User: The site on the B5 domain of the phenylalanine--tRNA ligase beta subunit from Leptospira interrogans mixes acids, bases and histidines with a few hydrophobic side chains. How can a nanobody cover it without stranding polar groups away from water?

Target: HKEVRIHTDIHFINAKLGVTLSQGDITDILERLHFIVSWKGEHLEVLVPKFRHNYDVTIPEDLVEEIGRTKGYDTIQV

Starting nanobody: QVQLQESGGGLVQAGGSLRLSCAASGNISNIYIMGWYRQAPGKEREFVASIYADGSISYADSVKGRFTISRDNAKNTVYLQMNSLKPEDTAVYYCAVFFNVPVVDGDDYEYWGQGTQVTVSS

Co-folded model of the target and the binder:
């Protein structure tokens, strides 16, 4: 299997979630899920672990879903 | 396997405008993100703007409201309209493309242009 790498940015993530997470918040969530996170300014590179390659975590929207699920979507929506 | 050609840079007075273009060619059918980044001397490269395959657009806080990214799908060209330019916008501007998930051995996830200089004088 090829390495799976996702490129996105903090503004895409926050716009999709409807909230304002810091880079640290995003990093903490993703690393707890075993993603490897690298920031270059506001740009985010995420390396997906090999045991997740057959999962539907291949695009930035998938990362948004993972972050939102961990953060508790119920607490974000009124 | 992807070639990027930036154009449109130059010298402009503060408050002025420039329009950057980036034409993509080669094996481009799976590009997920097209965007602009910039690097001032002695600084790290920073995000400026991106347009995603689903049409979503992101801007860095420092350029929001002044810069507009757009795309011409027929020409595989992305544009950056830069208005109300400031001296701190002075940098080399790079076009970049990012792929979703390369499933072919040897393919890269990202490709970068050579950069175009933007200089904003006070």
């Amino acid at each position: 299997h090829k390495e799976v790498r996702i490129h996105t940015d903090i503004h895409f993530i926050n716009a999709k979630l409807g909230v304002t997470l810091s880079q640290g918040d995003i990093t903490d969530i993703l690393e707890r899920l075993h993603f490897i996170v690298s920031w270059k300014g506001e740009h985010l590179e995420v390396l997906v672990p090999k045991f997740r390659h057959n999962y539907d975590v291949t695009i930035p929207e998938d990362l948004v879903e993972e972050i939102g699920r961990t953060k508790g979507y119920d607490t974000i929506q009124v | 396997q992807v070639q990027l050609q930036e154009s449109g840079g130059g010298l402009v007075q503060a408050g002025g405008s420039l329009r950057l273009s980036c034409a993509a060619s080669g094996n481009i059918s799976n590009i997920y993100i097209m965007g602009w980044y910039r690097q001032a001397p002695g600084k790290e490269r920073e995000f400026v703007a991106s347009i995603y395959a689903d049409g979503s657009i992101s801007y860095a806080d420092s350029v929001k409201g002044r810069f507009t990214i757009s795309r011409d799908n027929a020409k595989n060209t992305v544009y950056l309209q830069m208005n109300s330019l400031k001296p701190e916008d002075t940098a080399v501007y790079y076009c970049a493309v990012f792929f979703n998930v390369p499933v072919v051995d040897g393919d890269d996830y990202e490709y970068w242009g050579q950069g175009t200089q933007v200089t904003v004088s006070s």

Reply: It needs to pair the polar groups it buries and fit closely against the rest. All structures and outcomes here are model predictions, untested by experiment. Numbering is sequential along each chain, with no antibody scheme. Each step makes swaps in the nanobody and is compared with the template, the best design so far.

User: What does S50T/F98Q/V104Q do to the starting design?

Reply: It ranks worse, and its position on the target is uncertain. In CDR3, F98 lies against target H7 and H43, while S50 only grazes target D9 and V104 has no lasting contact. Trading an aromatic ring for a flexible amide may cost that histidine packing, though the swaps cannot be separated.

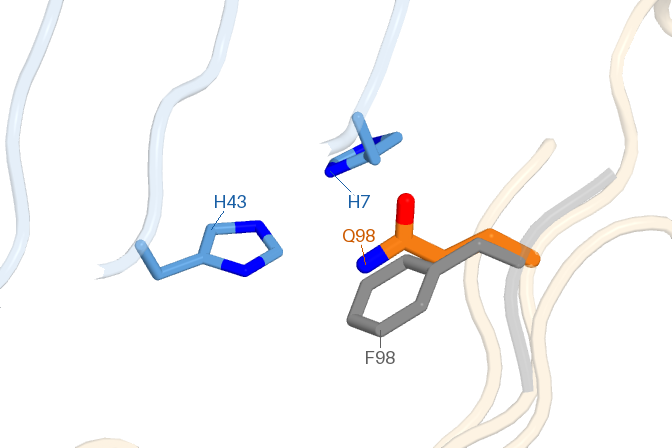
F98Q overlaid on the template's pose near target H7 and H43, with the old side chain gray, the new one orange and target residues blue. These views use one predicted model apiece and draw its polar contacts as dashes; the description keeps to bonds found in a majority of the models.

User: And I33L/Y59N?

Reply: Predicted binding is improved, making this the template. In CDR1, leucine meets target H7 as isoleucine did, and position 59 still just brushes target H11. The differences lie elsewhere: Y32 leaves target I59 and hydrogen-bonds to the H7 backbone, S50 bonds to target D9, and D105 forms a salt bridge with target K2. A small adjustment in fit may be responsible.

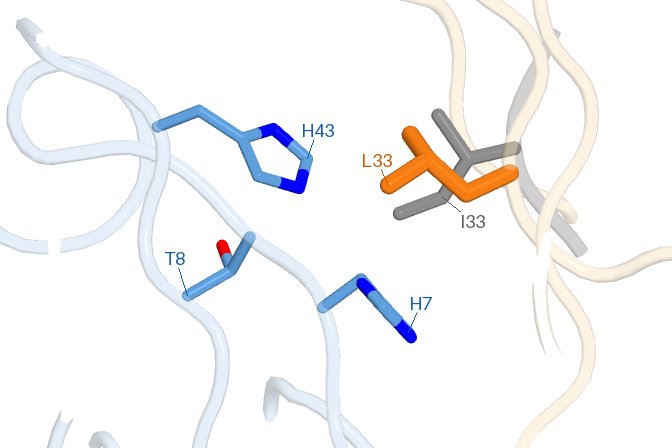
I33L beside target H7, T8 and H43.

User: What about S58R/F99L/V104F?

Reply: These swaps are expected to hurt, and no reliable pose emerges. S58, in CDR2, hydrogen-bonds to target D9 and the F12 backbone, whereas F99 and V104 make little contact. Arginine could pair with an aspartate in principle, but its long chain may not suit this geometry.

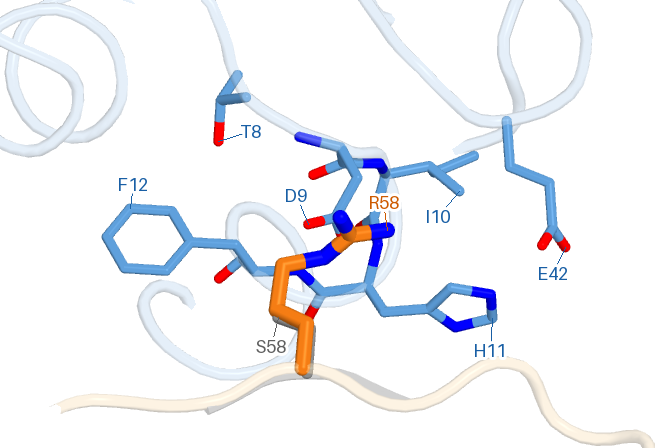
S58R overlaid on the template's pose near target D9, H11 and F12.

User: How does N100D/P102A fare?

Reply: Predicted affinity is much lower, with no dependable placement. In CDR3, N100 hydrogen-bonds to the backbones of target R5 and T58, and P102 skims target K2 and E3. Aspartate lacks asparagine's side-chain donor and alanine frees a constrained backbone, so either might unsettle the loop.

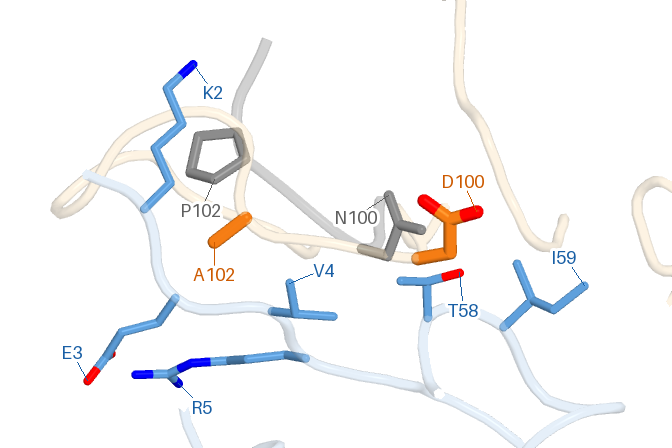
N100D/P102A overlaid on the template's pose near target K2, E3, R5 and T58.

User: Next is L33N/F98L.

Reply: It ranks worse, and the binding mode is unclear. Both original residues rest on target H7, with F98 also reaching target H43. Making one polar and removing the other's ring plausibly weakens the cover over those histidines.

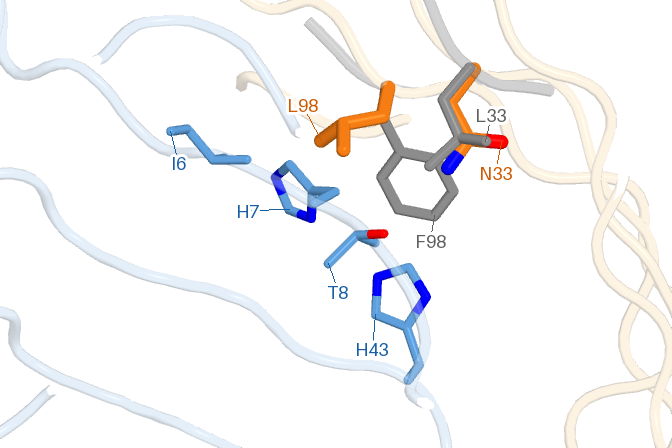
L33N/F98L overlaid on the template's pose near target H7 and H43.

User: What happens with N100L/V101Y?

Reply: Predicted binding is greatly reduced, and the nanobody finds no convincing position. Leucine cannot make N100's side-chain bond to the target T58 backbone, and tyrosine is much larger than V101, which sits against target V4. The old contacts alone do not show which change matters.

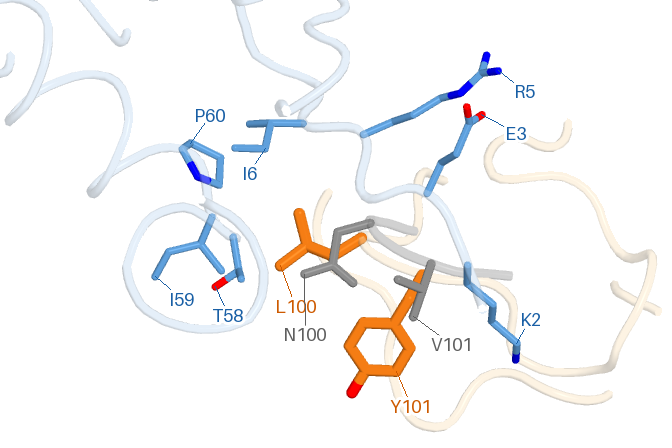
N100L/V101Y overlaid on the template's pose near target R5, T58 and I59.

User: And F98L/D105E/Y109D?

Reply: This is expected to hurt badly, leaving the pose unresolved. It alters three CDR3 contacts: F98 with the target histidines, D105's salt bridge with target K2, and Y109's packing on target E3 and R5 and bond to the E3 backbone. Glutamate preserves the charge at 105, but two rings disappear, and the blame cannot be divided.

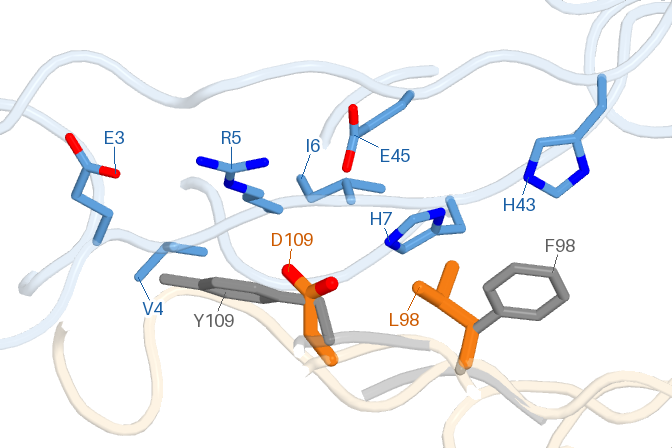
F98L and Y109D overlaid on the template's pose near target E3, R5, H7 and H43.

User: What do Y52D/S56Y/Y109R do?

Reply: The design ranks far worse and has no trustworthy pose. In CDR2, Y52 hydrogen-bonds to target T8 and D9 while packing against T8, F12 and P60. Aspartate has neither its reach nor its ring, a plausible cause. However, S56's bond to target K16 and Y109's contacts are also at stake.

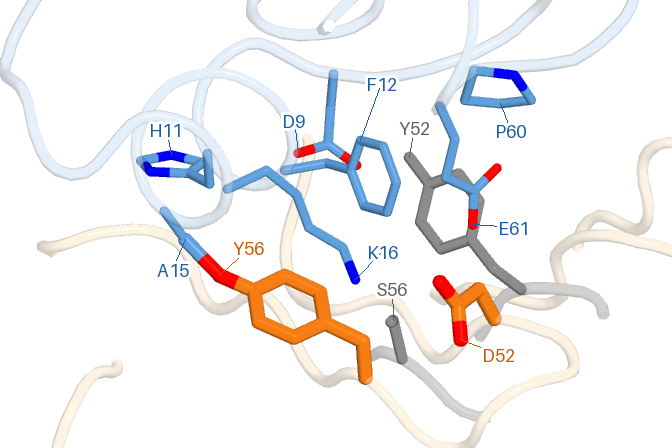
Y52D/S56Y near target D9, F12, K16 and P60.

User: How about D54S/N59Y?

Reply: Predicted binding is essentially unchanged, so the template stays. D54 forms a salt bridge with target K16 but also sits near the like charge of target E61. Serine gives up both and hydrogen-bonds to E61, perhaps an even trade. Either residue at 59 only grazes target H11.

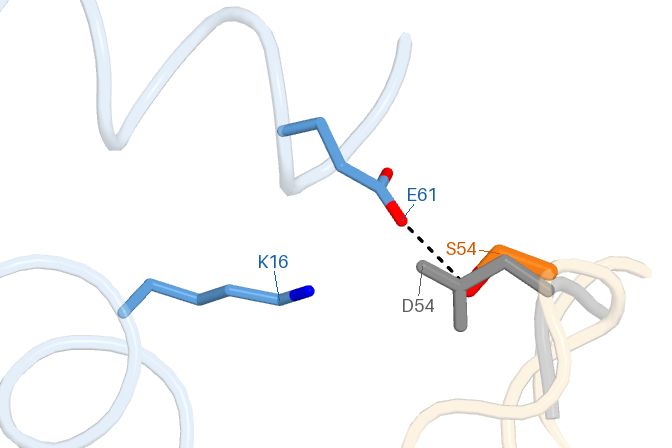
D54S with target K16 and E61.

User: And Y52K/F99L/D105L?

Reply: Predicted affinity falls sharply, and the placement is uncertain. Lysine might complement target D9, but it lacks Y52's flat surface for target F12 and P60. Leucine at 105 also cannot form a salt bridge with target K2, while F99 has little contact to lose.

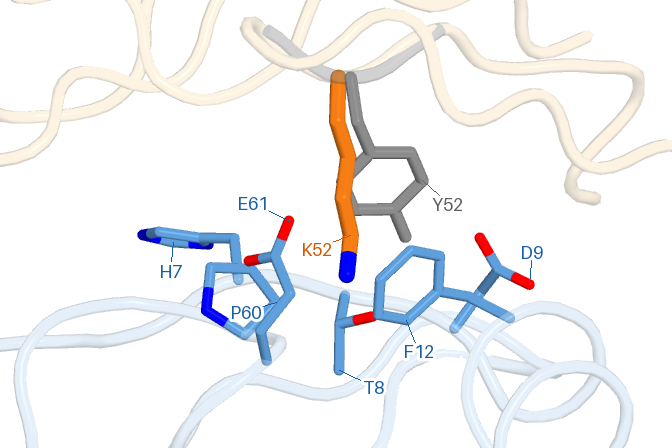
Y52K overlaid on the template's pose near target D9, F12 and P60.

User: What comes of Y52N/S58N?

Reply: It ranks much worse, without a settled pose. Both original residues hydrogen-bond to target D9. Asparagine can bond too, but it is shorter than tyrosine and longer than serine, so polarity without the same geometry may not be enough.

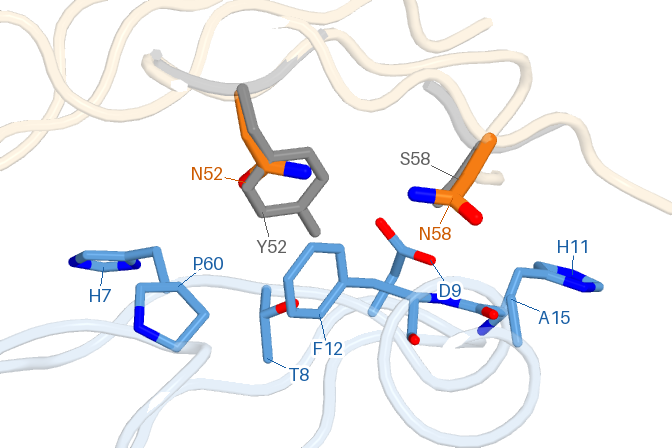
Y52N/S58N near target T8, D9 and F12.

User: Next is I57L/V101T/G106A.

Reply: Predicted affinity is higher, and this becomes the template. Position 57 stays out of contact, T101 gives up valine's packing on target V4, and A106 just reaches target K2. N100 loses its bonds to target R5 and T58, and framework F47 leaves target H11. Meanwhile Y32 and N100 settle against target I59, and P102 against K2. The gain may come from this repacking, since the swapped residues hardly engage the target.

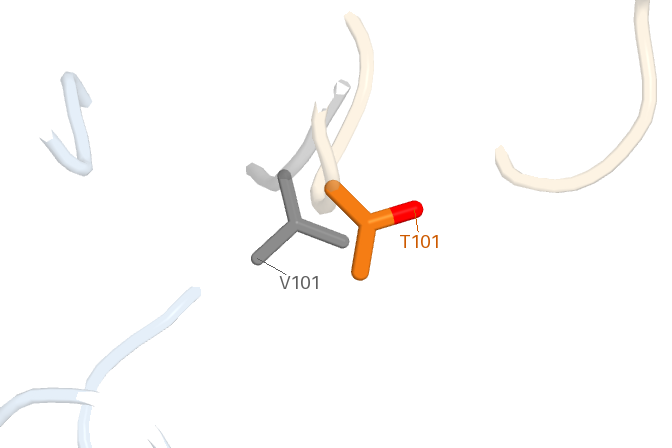
V101T with the old binder overlaid on the new pose and no target residue close enough to draw.

User: What about S50A/F98L/P102V?

Reply: Predicted binding is strongly reduced, and the pose shifts. Alanine loses S50's bond to target D9, and V102 leaves target K2, only brushing R5. L98 still meets target H7 and H43 and adds T8, but L33 slides from H7 to D9, and Y32 loses its hold on the H7 backbone and target I59. The replacement contacts apparently do not compensate.

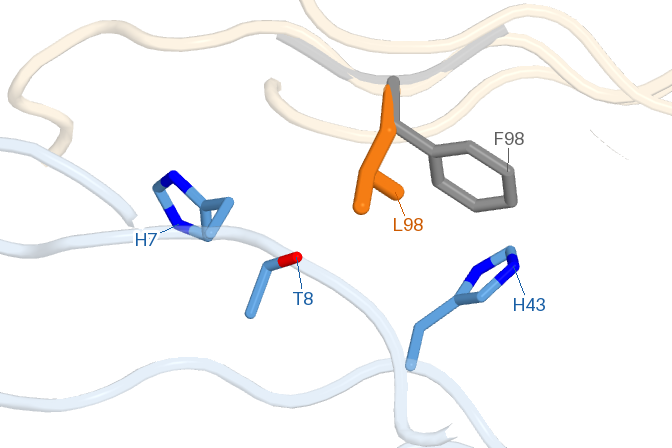
F98L near target H7, T8 and H43, with the old binder overlaid on the new pose.

User: And S58D/Y109N?

Reply: The pair is expected to hurt considerably, and no clear pose results. Aspartate replaces a hydrogen-bond donor to target D9 with a like charge. Asparagine also removes Y109's ring from target E3 and V4, though that may or may not contribute.

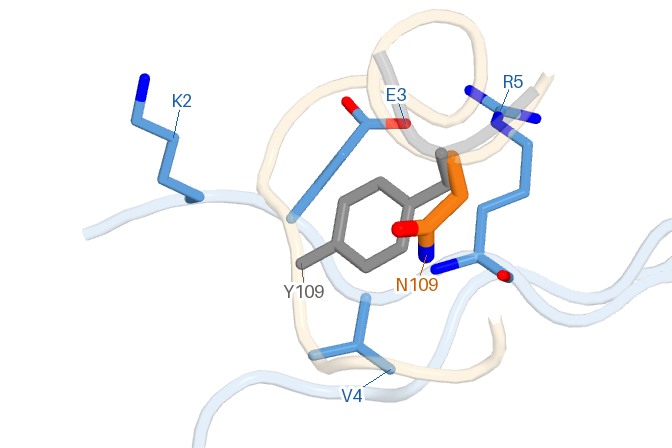
Y109N overlaid on the template's pose near target E3, V4 and R5.

User: How does Y52K/S58I compare?

Reply: It ranks far worse, with its placement in doubt. Isoleucine has no hydroxyl to offer target D9, and lysine again removes Y52's ring from target F12 and P60. Disturbing both neighbors probably leaves this patch poorly matched.

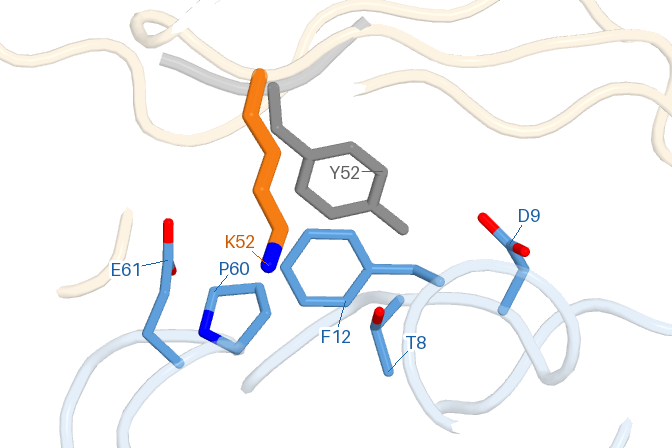
Y52K overlaid on the template's pose near target T8, D9, F12 and P60.

User: What does N100A/Y109S do?

Reply: It is expected to help, and both swaps are carried forward. A100 only skims target T58 and I59, where asparagine packed on I59. S109 gives up tyrosine's contacts with target E3 and V4, and P102 comes away from target K2. These losses do not explain the improvement, but they suggest Y109 is dispensable here.

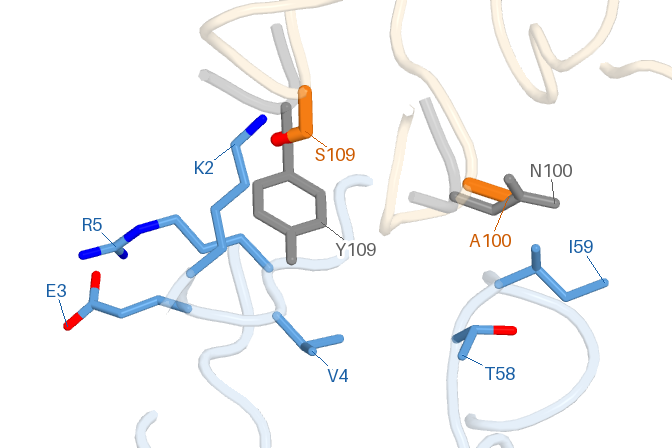
N100A/Y109S near target E3, V4, T58 and I59.

User: And S58Y/A100Y/T101D?

Reply: Predicted binding is improved, giving a new template. Y58 exchanges serine's hydrogen bonds for packing against helix residues H11, F12 and A15 of the target. Y100 covers target V4 and T58, and D101 has no lasting contact. S50 regains its bond to target D9 and A106 meets target R5, while S56 leaves target F12 and K16. The broad aromatic faces plausibly outweigh the lost bonds, though neither tyrosine is tried alone.

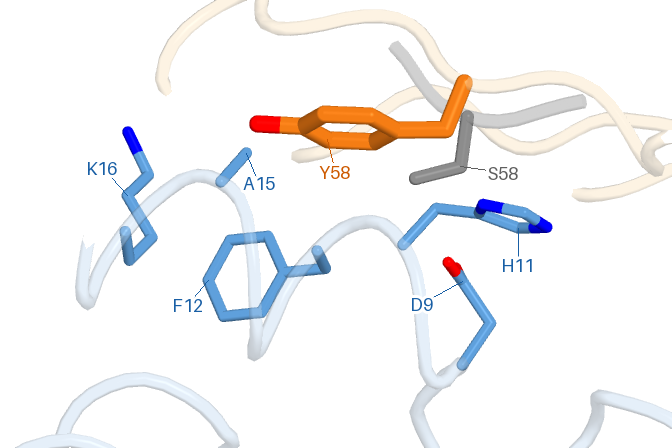
S58Y beside target D9, H11, F12 and A15.

User: What about Y32R/Y52H?

Reply: Predicted affinity is far lower, and the pose is unreliable. Y32 bonds to the target H7 backbone and packs against H7, I59 and P60, a surface that arginine may cover poorly. Histidine keeps a ring at 52, but is probably too short to reproduce tyrosine's bonds to target T8 and D9.

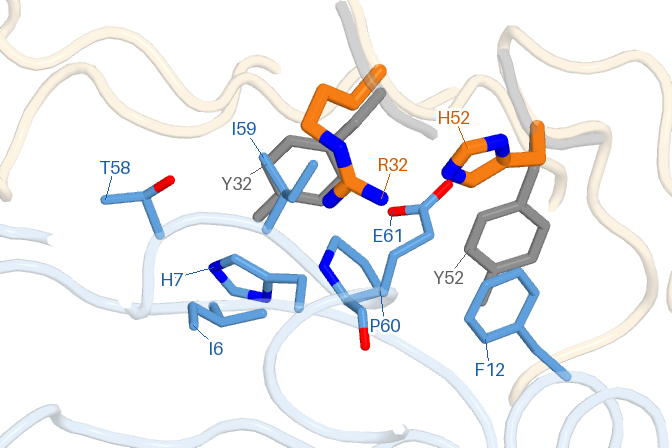
Y32R/Y52H overlaid on the template's pose near target H7, F12, I59 and P60.

User: Which design is best overall, and what does this target want?

Reply: The template reached with S58Y/A100Y/T101D ranks far better than the start, with a confidently predicted interface. It carries I33L/I57L/S58Y/Y59N/N100Y/V101D/G106A/Y109S.

Final nanobody: QVQLQESGGGLVQAGGSLRLSCAASGNISNIYLMGWYRQAPGKEREFVASIYADGSLYNADSVKGRFTISRDNAKNTVYLQMNSLKPEDTAVYYCAVFFYDPVVDADDSEYWGQGTQVTVSS

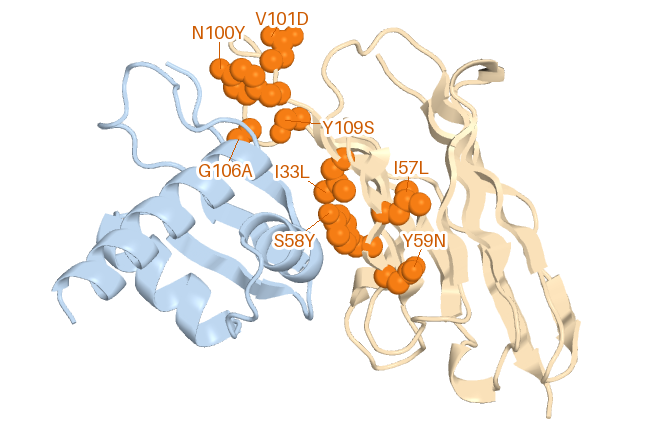
The final complex, with the target pale blue, the nanobody pale orange and side chains that differ from the start as orange spheres.

The predictions favor an aromatic core with well-placed hydrogen bonds. Y52 spans target T8, D9, F12 and P60, supported by S50's hydroxyl at D9. F98 covers target H7 and H43, with hydrophobic L33 beside H7, and Y32 links H7 to target I59 and P60. Tyrosine also suits position 58, against the target helix, and position 100, against target V4 and T58.

Around this core, framework Y37 bonds to target H43, F47 lies against target D9 and E42, and E110 bonds to target H7. D107 pairs with target R5 and D54 with target K16, although the latter bridge appears replaceable. Position 109 can be small, and 101 can be polar.

The predictions argue against replacing Y52 or F98, since every design that does so ranks lower. Arginine, asparagine, aspartate and isoleucine at 58 also appear only in lower-ranking designs. Because every step combines swaps, these preferences are inferences from the pattern as a whole.